# Designing a nanobody against a DUF2513 domain-containing protein from Pigmentiphaga litoralis

Target sequence: MQRDSHTVVLLLRLLREAETSYVGTTALSEGLADIAGDDDVPEGWTQHHLEIMSDIGLVKPKHPGPVTSSTEWRLAWEGYNAVEDSGDDDEDDDTLDD

Starting nanobody, numbered sequentially along the chain: EVQLVESGGGLVQTGDSLRLSCAASGSSGRIYVMAWFRQAPGKQRELVARVDSSLTTAYADFAKVRFTISRDTAKQTVYLQMSSLRPEDTAVYYCAVVERAGLYWGQGTQVTVSS

All structures and outcomes here are computed rather than measured, with each effect judged by comparing predicted interfaces.

## Design 1

The binder's Leu103, in CDR3, rests against target Val8. True or false: mutating leucine 103 to phenylalanine costs some binding?

True, predicted binding falls, so the starting nanobody remains the working design, the base for further mutations. No reliable bound arrangement emerges, perhaps because the ring fits poorly where leucine sat.

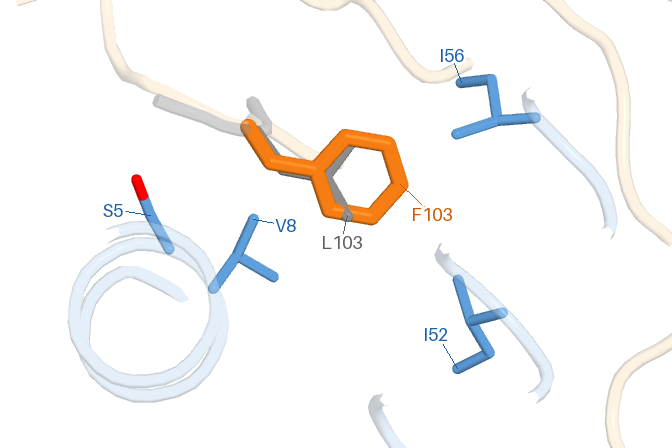
Leucine 103 to phenylalanine, with the old side chain gray, the new one orange, and target Ser5, Val8, Ile52 and Ile56 blue. Throughout, dashed lines are the polar contacts of just the one model drawn; a bond that most other predictions lack is treated as absent in the text.

## Design 2

The binder's Val33 (CDR1) touches target Ile56 and Glu78, while in CDR3, Val98 meets target Ile56 and Leu58, and Ala101 meets target Ala82. How does combining valine 33 to phenylalanine, valine 98 to isoleucine and alanine 101 to valine affect affinity?

Predicted affinity falls far short of the working design's, and the mutations are dropped. The binder's placement becomes uncertain. Crowding is plausible, but no single mutation can be blamed.

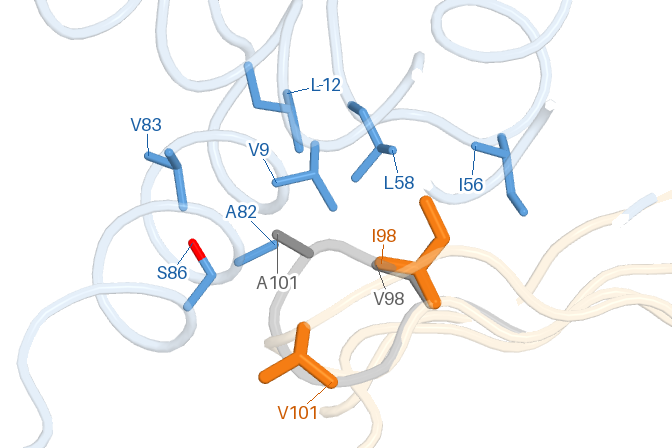
Alanine 101 to valine and valine 98 to isoleucine, overlaid on the earlier pose near target Ile56, Leu58 and Ala82.

## Design 3

Will the target be held less tightly after mutating leucine 103 to histidine, at the contact with target Val8?

Yes, far less tightly in the prediction, and leucine stays. The complex cannot be modelled reliably. A polar ring probably suits this hydrophobic contact poorly.

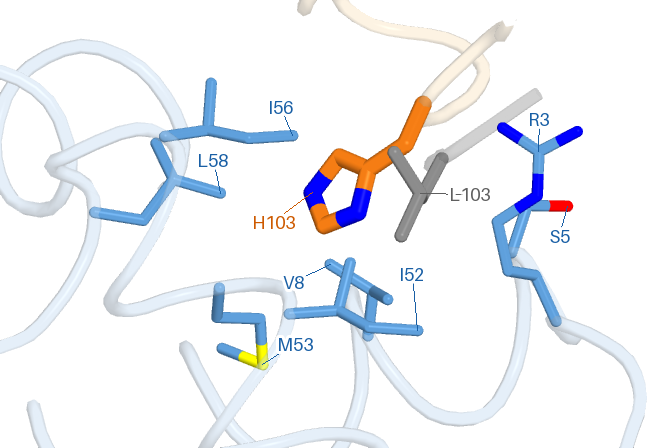
Leucine 103 to histidine, near target Val8, Ile52, Met53 and Ile56.

## Design 4

In CDR1, Tyr32 lies against target Asn81, Ala82 and Asp85, hydrogen bonding to the last. True or false: tyrosine 32 to valine sacrifices binding?

False, predicted binding improves, and Val32 enters the working design. It touches target Glu78 and Ala82. The compact side chain may sit more comfortably against this helix, outweighing the lost hydrogen bond.

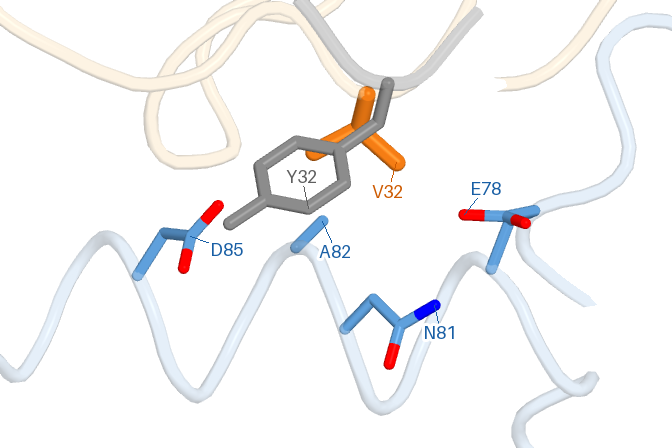
Tyrosine 32 to valine, beside target Glu78, Asn81, Ala82 and Asp85.

## Design 5

The binder's Ala101 now touches target Val9 and Ala82. How does alanine 101 to methionine compare with the working design?

It matches closely in predicted affinity, so alanine stays. Methionine keeps those contacts and also reaches target Leu12, Arg13 and Val83. The cost of ordering a flexible chain may cancel the extra packing.

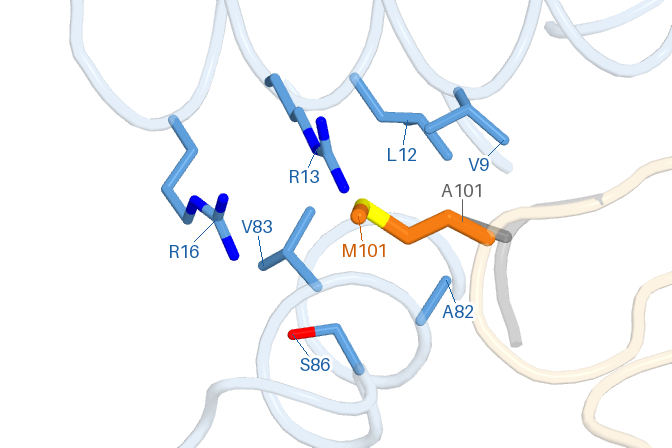
Alanine 101 to methionine, among target Val9, Leu12, Arg13, Ala82 and Val83.

## Design 6

The binder's Val33 sits against target Ile56 and Glu78. Will valine 33 to tryptophan loosen binding?

Yes, predicted binding is much weaker, and valine is kept. No dependable pose is found, suggesting that the large indole lacks room here.

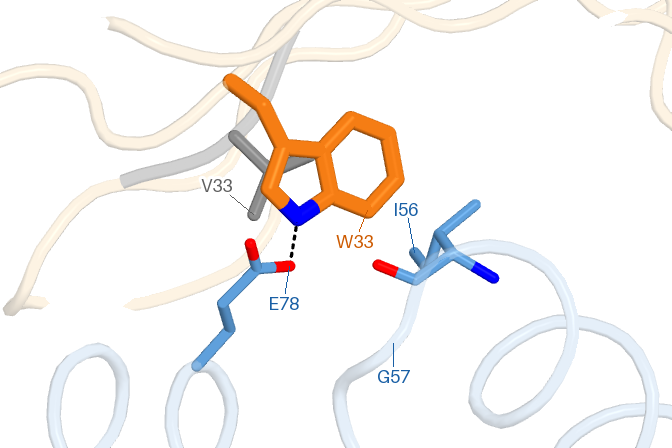
Valine 33 to tryptophan, near target Ile56, Gly57 and Glu78.

## Design 7

Ser28, in CDR1, makes no consistent contact with the target. True or false: serine 28 to glycine costs binding?

False, predicted binding is about the same, and the mutation is not adopted. Glycine finds no lasting partner either, which probably explains the indifference.

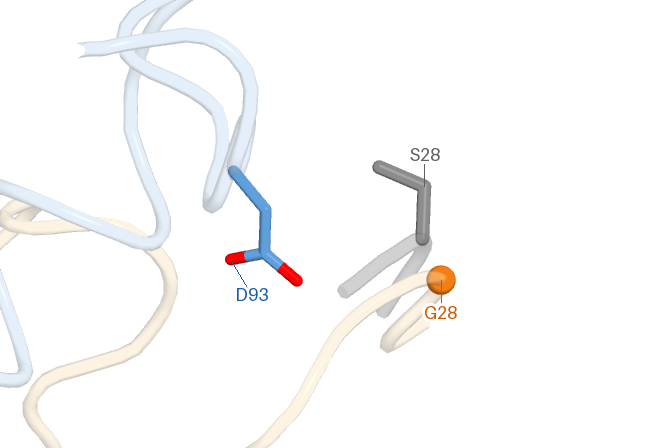
Serine 28 to glycine, shown with target Asp93.

## Design 8

The binder's Val33 contacts target Ile56 and Glu78, its Ala101 target Val9 and Ala82, and its Leu103 target Val8. How do valine 33 to isoleucine, alanine 101 to valine and leucine 103 to phenylalanine fare together?

They fall far below the working design in predicted affinity and are discarded. The binding geometry is unresolved. Phenylalanine was unfavorable alone, and the other enlargements may add strain.

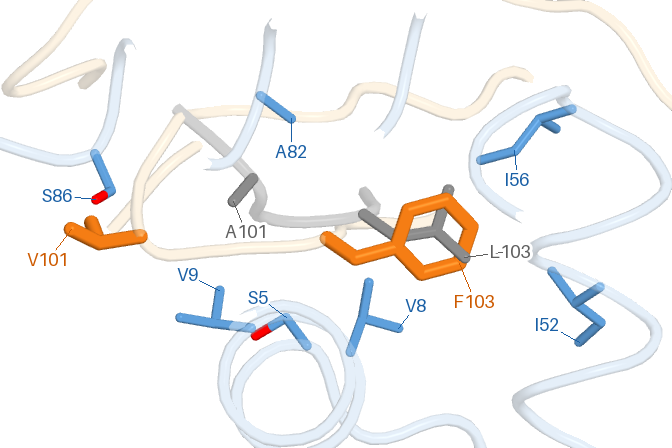
Leucine 103 to phenylalanine and alanine 101 to valine, near target Val8, Val9 and Ala82.

## Design 9

Tyr104, in CDR3, has no regular partner on the target. Will tyrosine 104 to histidine make binding less tight?

No, the prediction is tighter binding, and His104 is carried forward. It only grazes target Ser5. A smaller polar ring may suit that neighbor, though so faint a contact hardly explains the gain.

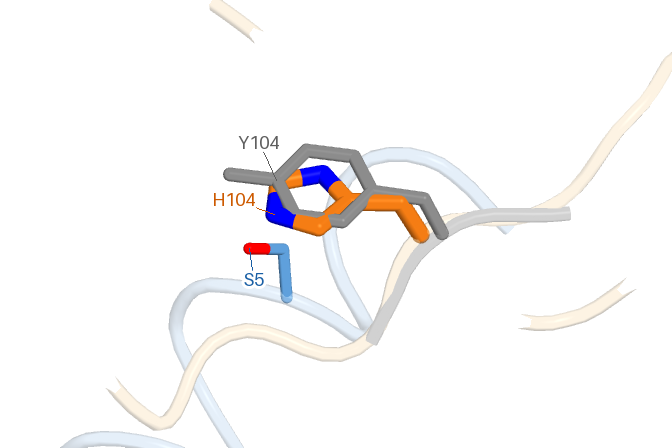
Tyrosine 104 to histidine, beside target Ser5.

## Design 10

Glu99, in CDR3, also lacks a persistent target contact. True or false: glutamate 99 to tryptophan gives up some binding?

False, the design gains predicted binding and becomes the working design. Trp99 has no stable contact either, but the binder's Arg30 now lies against target Asn81, hydrogen bonds to its backbone and forms a salt bridge with target Glu84. The binder's Arg50 loses its hydrogen bond to the target's Ile56 backbone and its contact with Gly57. The benefit seems indirect, perhaps from shifted loops or from removing a negative charge near an acidic target.

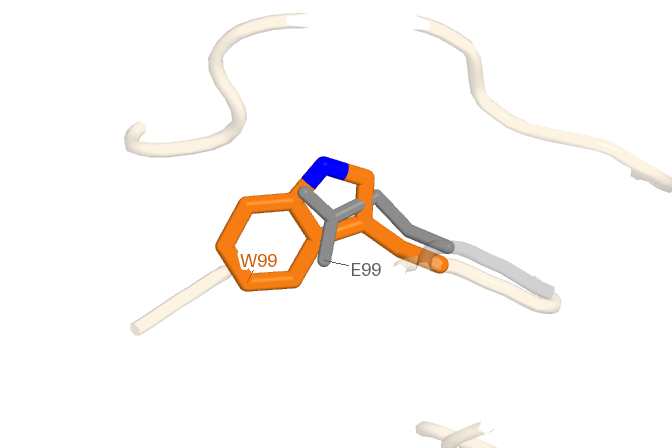
Glutamate 99 to tryptophan, with no target residue close enough to draw.

## Design 11

In CDR2, Arg50 hydrogen bonds to the backbone of target Asp55 and touches target Ile56, while the binder's Thr56 has no steady partner. The binder's Val98 meets target Ile56 and Leu58. How does a design with arginine 50 to tyrosine, threonine 56 to serine and valine 98 to isoleucine compare?

It outperforms the working design in predicted affinity, and all three mutations are kept. Tyr50 lies against target Asp55 and Ile56, Ile98 keeps valine's partners, and Ser56 remains unengaged. Elsewhere, the binder's His104 gains a hydrogen bond to target Ser5, and its Ala101 trades target Ala82 for Ser86. Fuller packing around target Ile56 may help, but no mutation can be credited individually.

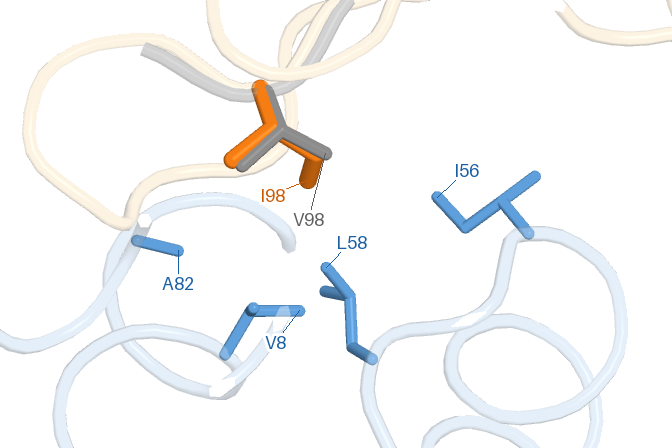
Valine 98 to isoleucine, among target Val8, Ile56, Leu58 and Ala82.

## Design 12

Arg100, in CDR3, just brushes target Val9, Asp85 and Ser86. Will the target be held more loosely after arginine 100 to asparagine?

Yes, far more loosely by prediction, so arginine stays. Asparagine brushes the same residues, but the binder's Arg30 loses its hold on target Asn81, and its Ala101 leaves target Val9. Arginine may help position the loops, possibly through attraction to the acidic surface.

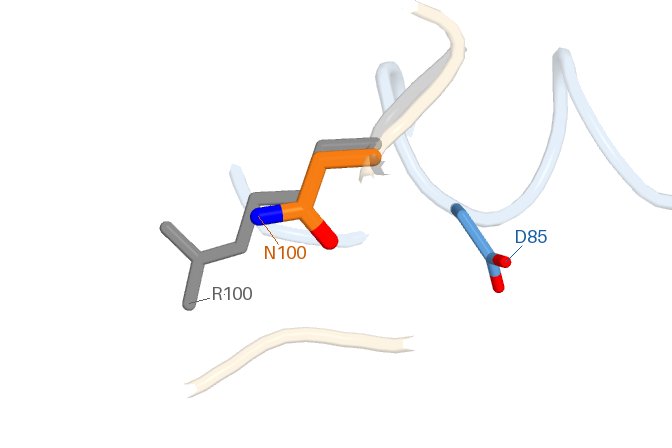
Arginine 100 to asparagine, near target Asp85.

## Design 13

Gly102, in CDR3, lightly touches target Ser5 and Val9. True or false: glycine 102 to leucine costs binding?

True, the predicted loss is large, and glycine is retained. Leucine presses against target Ser5, His6 and Val9, and the binder's Ala101 gains a backbone-to-backbone hydrogen bond with target Val9, but His104 loses its bond to target Ser5. Despite the added contacts, the loop may need glycine's small size or flexibility.

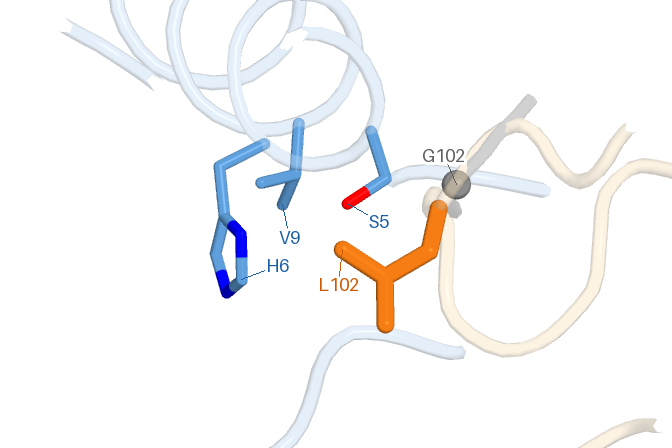
Glycine 102 to leucine, beside target Ser5, His6 and Val9.

## Design 14

The binder's Arg30 (CDR1) engages target Asn81, Glu84 and Asp85, its Tyr50 target Asp55 and Ile56, and its Leu103 target Val8. Where do arginine 30 to lysine, tyrosine 50 to lysine and leucine 103 to tyrosine leave affinity?

They leave predicted affinity far below the working design's, and none is kept. No trustworthy pose results. Several contact sites change together, so the cause cannot be isolated.

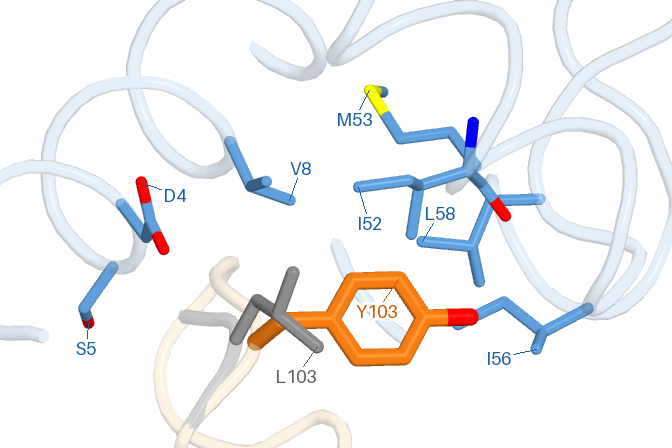
Leucine 103 to tyrosine, overlaid on the earlier pose near target Ser5, Val8, Ile52 and Ile56.

## Design 15

The binder's Ala101 rests against target Val9 and Ser86. Will alanine 101 to phenylalanine weaken binding?

Yes, modelled binding is much weaker, and alanine remains. The binder has no clear placement. Since flexible methionine was tolerated in an earlier design, the trouble may be the ring's rigid shape more than size alone.

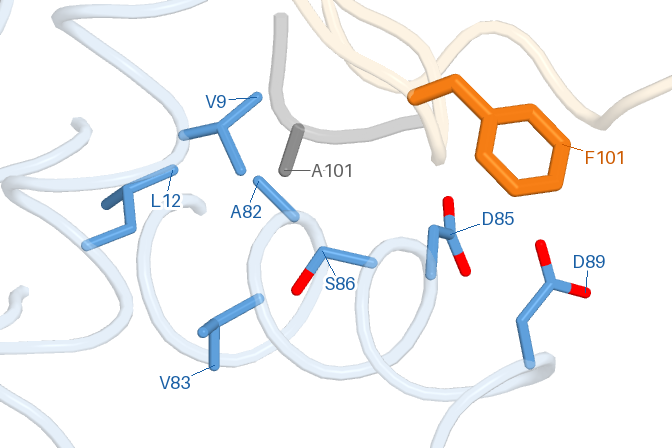
Alanine 101 to phenylalanine, overlaid on the earlier pose near target Val9, Leu12, Ala82 and Ser86.

## Design 16

The binder's Ser53 (CDR2) currently has no consistent contact, its Arg100 skims target Val9, Asp85 and Ser86, and its Leu103 meets target Val8. True or false: serine 53 to proline, arginine 100 to tyrosine and leucine 103 to tyrosine together cost binding?

True, predicted binding drops sharply, and the set is rejected. The pose is uncertain. Other replacements at 100 and 103 were unfavorable alone, so either could contribute, as could proline's backbone constraint.

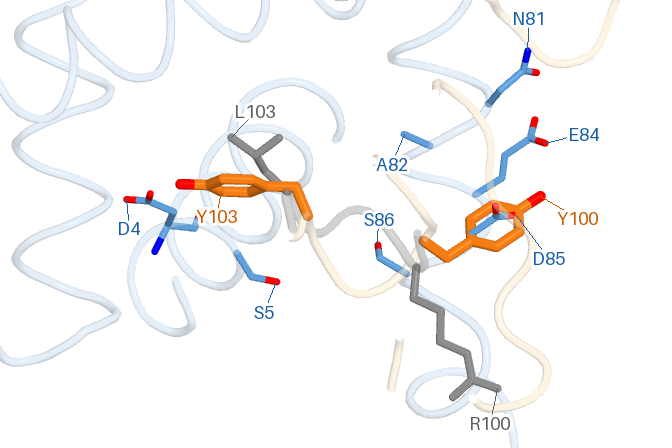
Arginine 100 to tyrosine and leucine 103 to tyrosine, overlaid on the earlier pose near target Ser5, Asp85 and Ser86.

## Design 17

How does leucine 103 to glutamate, replacing the side chain against target Val8, compare with the working design?

It falls far short in predicted affinity and is set aside. No reliable complex emerges. Burying a negative charge against a hydrophobic patch on an acidic target is probably costly.

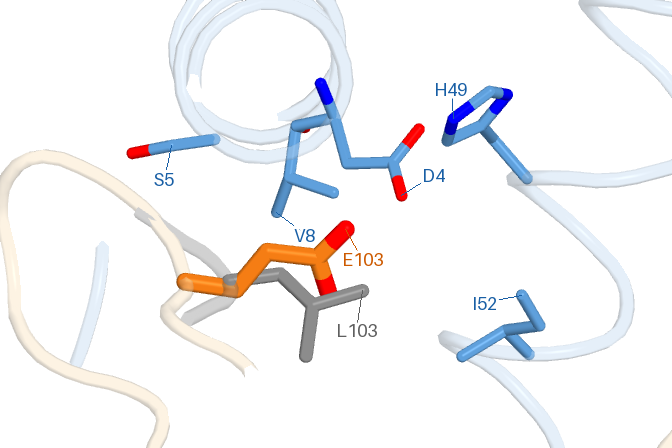
Leucine 103 to glutamate, overlaid on the earlier pose near target Asp4, Val8 and Ile52.

## Design 18

The binder's Val32 nestles against target Glu78, Asn81 and Ala82. Will binding be less tight after valine 32 to lysine?

Yes, it is predicted to be far less tight, and valine stays. The bound arrangement is unclear. Despite nearby acidic residues, this spot may favor compact packing over a long, charged chain.

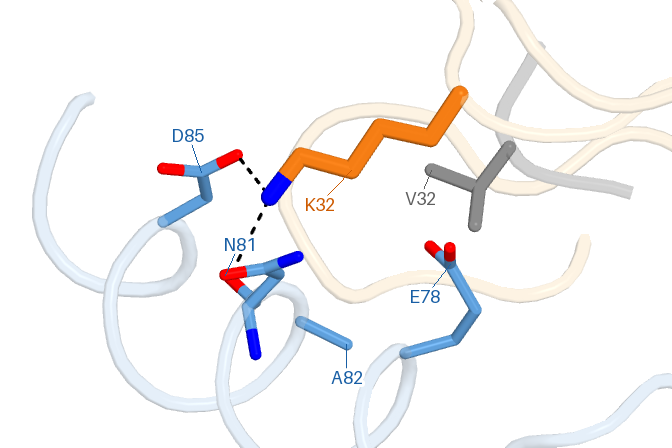
Valine 32 to lysine, near target Glu78, Asn81, Ala82 and Asp85.

## Design 19

The binder's Val32 contacts target Glu78, Asn81 and Ala82, its Gly102 grazes target Ser5 and Val9, and its Leu103 touches target Val8. True or false: combining valine 32 to methionine, glycine 102 to asparagine and leucine 103 to phenylalanine costs binding?

True, the computed loss is large, and the working design stands. The binder cannot be placed with confidence. Each mutation adds bulk, so crowding is plausible, though their shares are unknown.

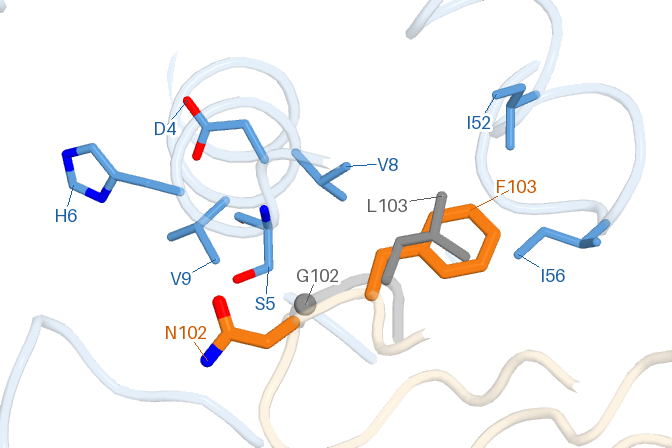
Leucine 103 to phenylalanine and glycine 102 to asparagine, near target Ser5, Val8 and Val9.

## What does this target want from a binder?

The best design overall is predicted to bind far better than the starting nanobody. It carries tyrosine 32 to valine, arginine 50 to tyrosine, threonine 56 to serine, valine 98 to isoleucine, glutamate 99 to tryptophan and tyrosine 104 to histidine.

Final sequence: EVQLVESGGGLVQTGDSLRLSCAASGSSGRIVVMAWFRQAPGKQRELVAYVDSSLSTAYADFAKVRFTISRDTAKQTVYLQMSSLRPEDTAVYYCAVIWRAGLHWGQGTQVTVSS

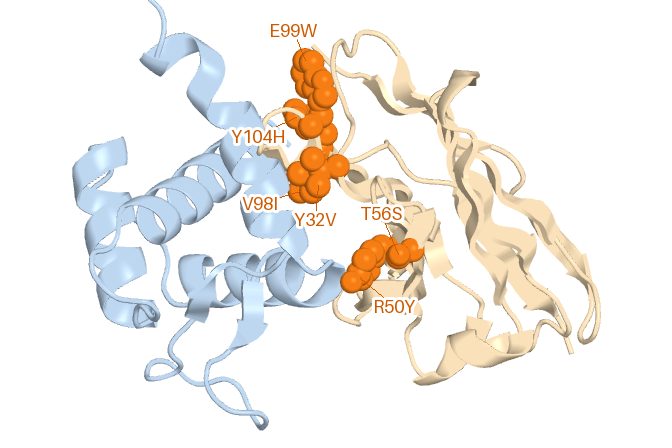
The whole final complex, with the target pale blue, the binder pale orange and the side chains that differ from the start as orange spheres.

The predictions favor closely fitted hydrophobic packing. The binder's Val33, Phe37, Tyr50 and Ile98 gather around target Ile56, with its Leu47 against target Asp55, its Leu103 against target Val8 and its Trp105 against target Met1 and Ile52. Leucine is preferred at 103 over every replacement tried, and compact valine suits binder positions 32 and 33.

Around this core, they favor polar and positive side chains: Arg30 pairing with target Glu84 and Asp85, Arg100 near target Asp85, and His104 hydrogen bonding to target Ser5. Tryptophan is preferred to glutamate at binder position 99, apparently for indirect reasons.

In the binder, the predictions argue against large rings at 33, 101 and 103, polar or charged residues at 103, lysine at 32, asparagine at 100 and added bulk at Gly102. Extra contacts alone do not ensure better predicted binding, as methionine at 101 and leucine at 102 show.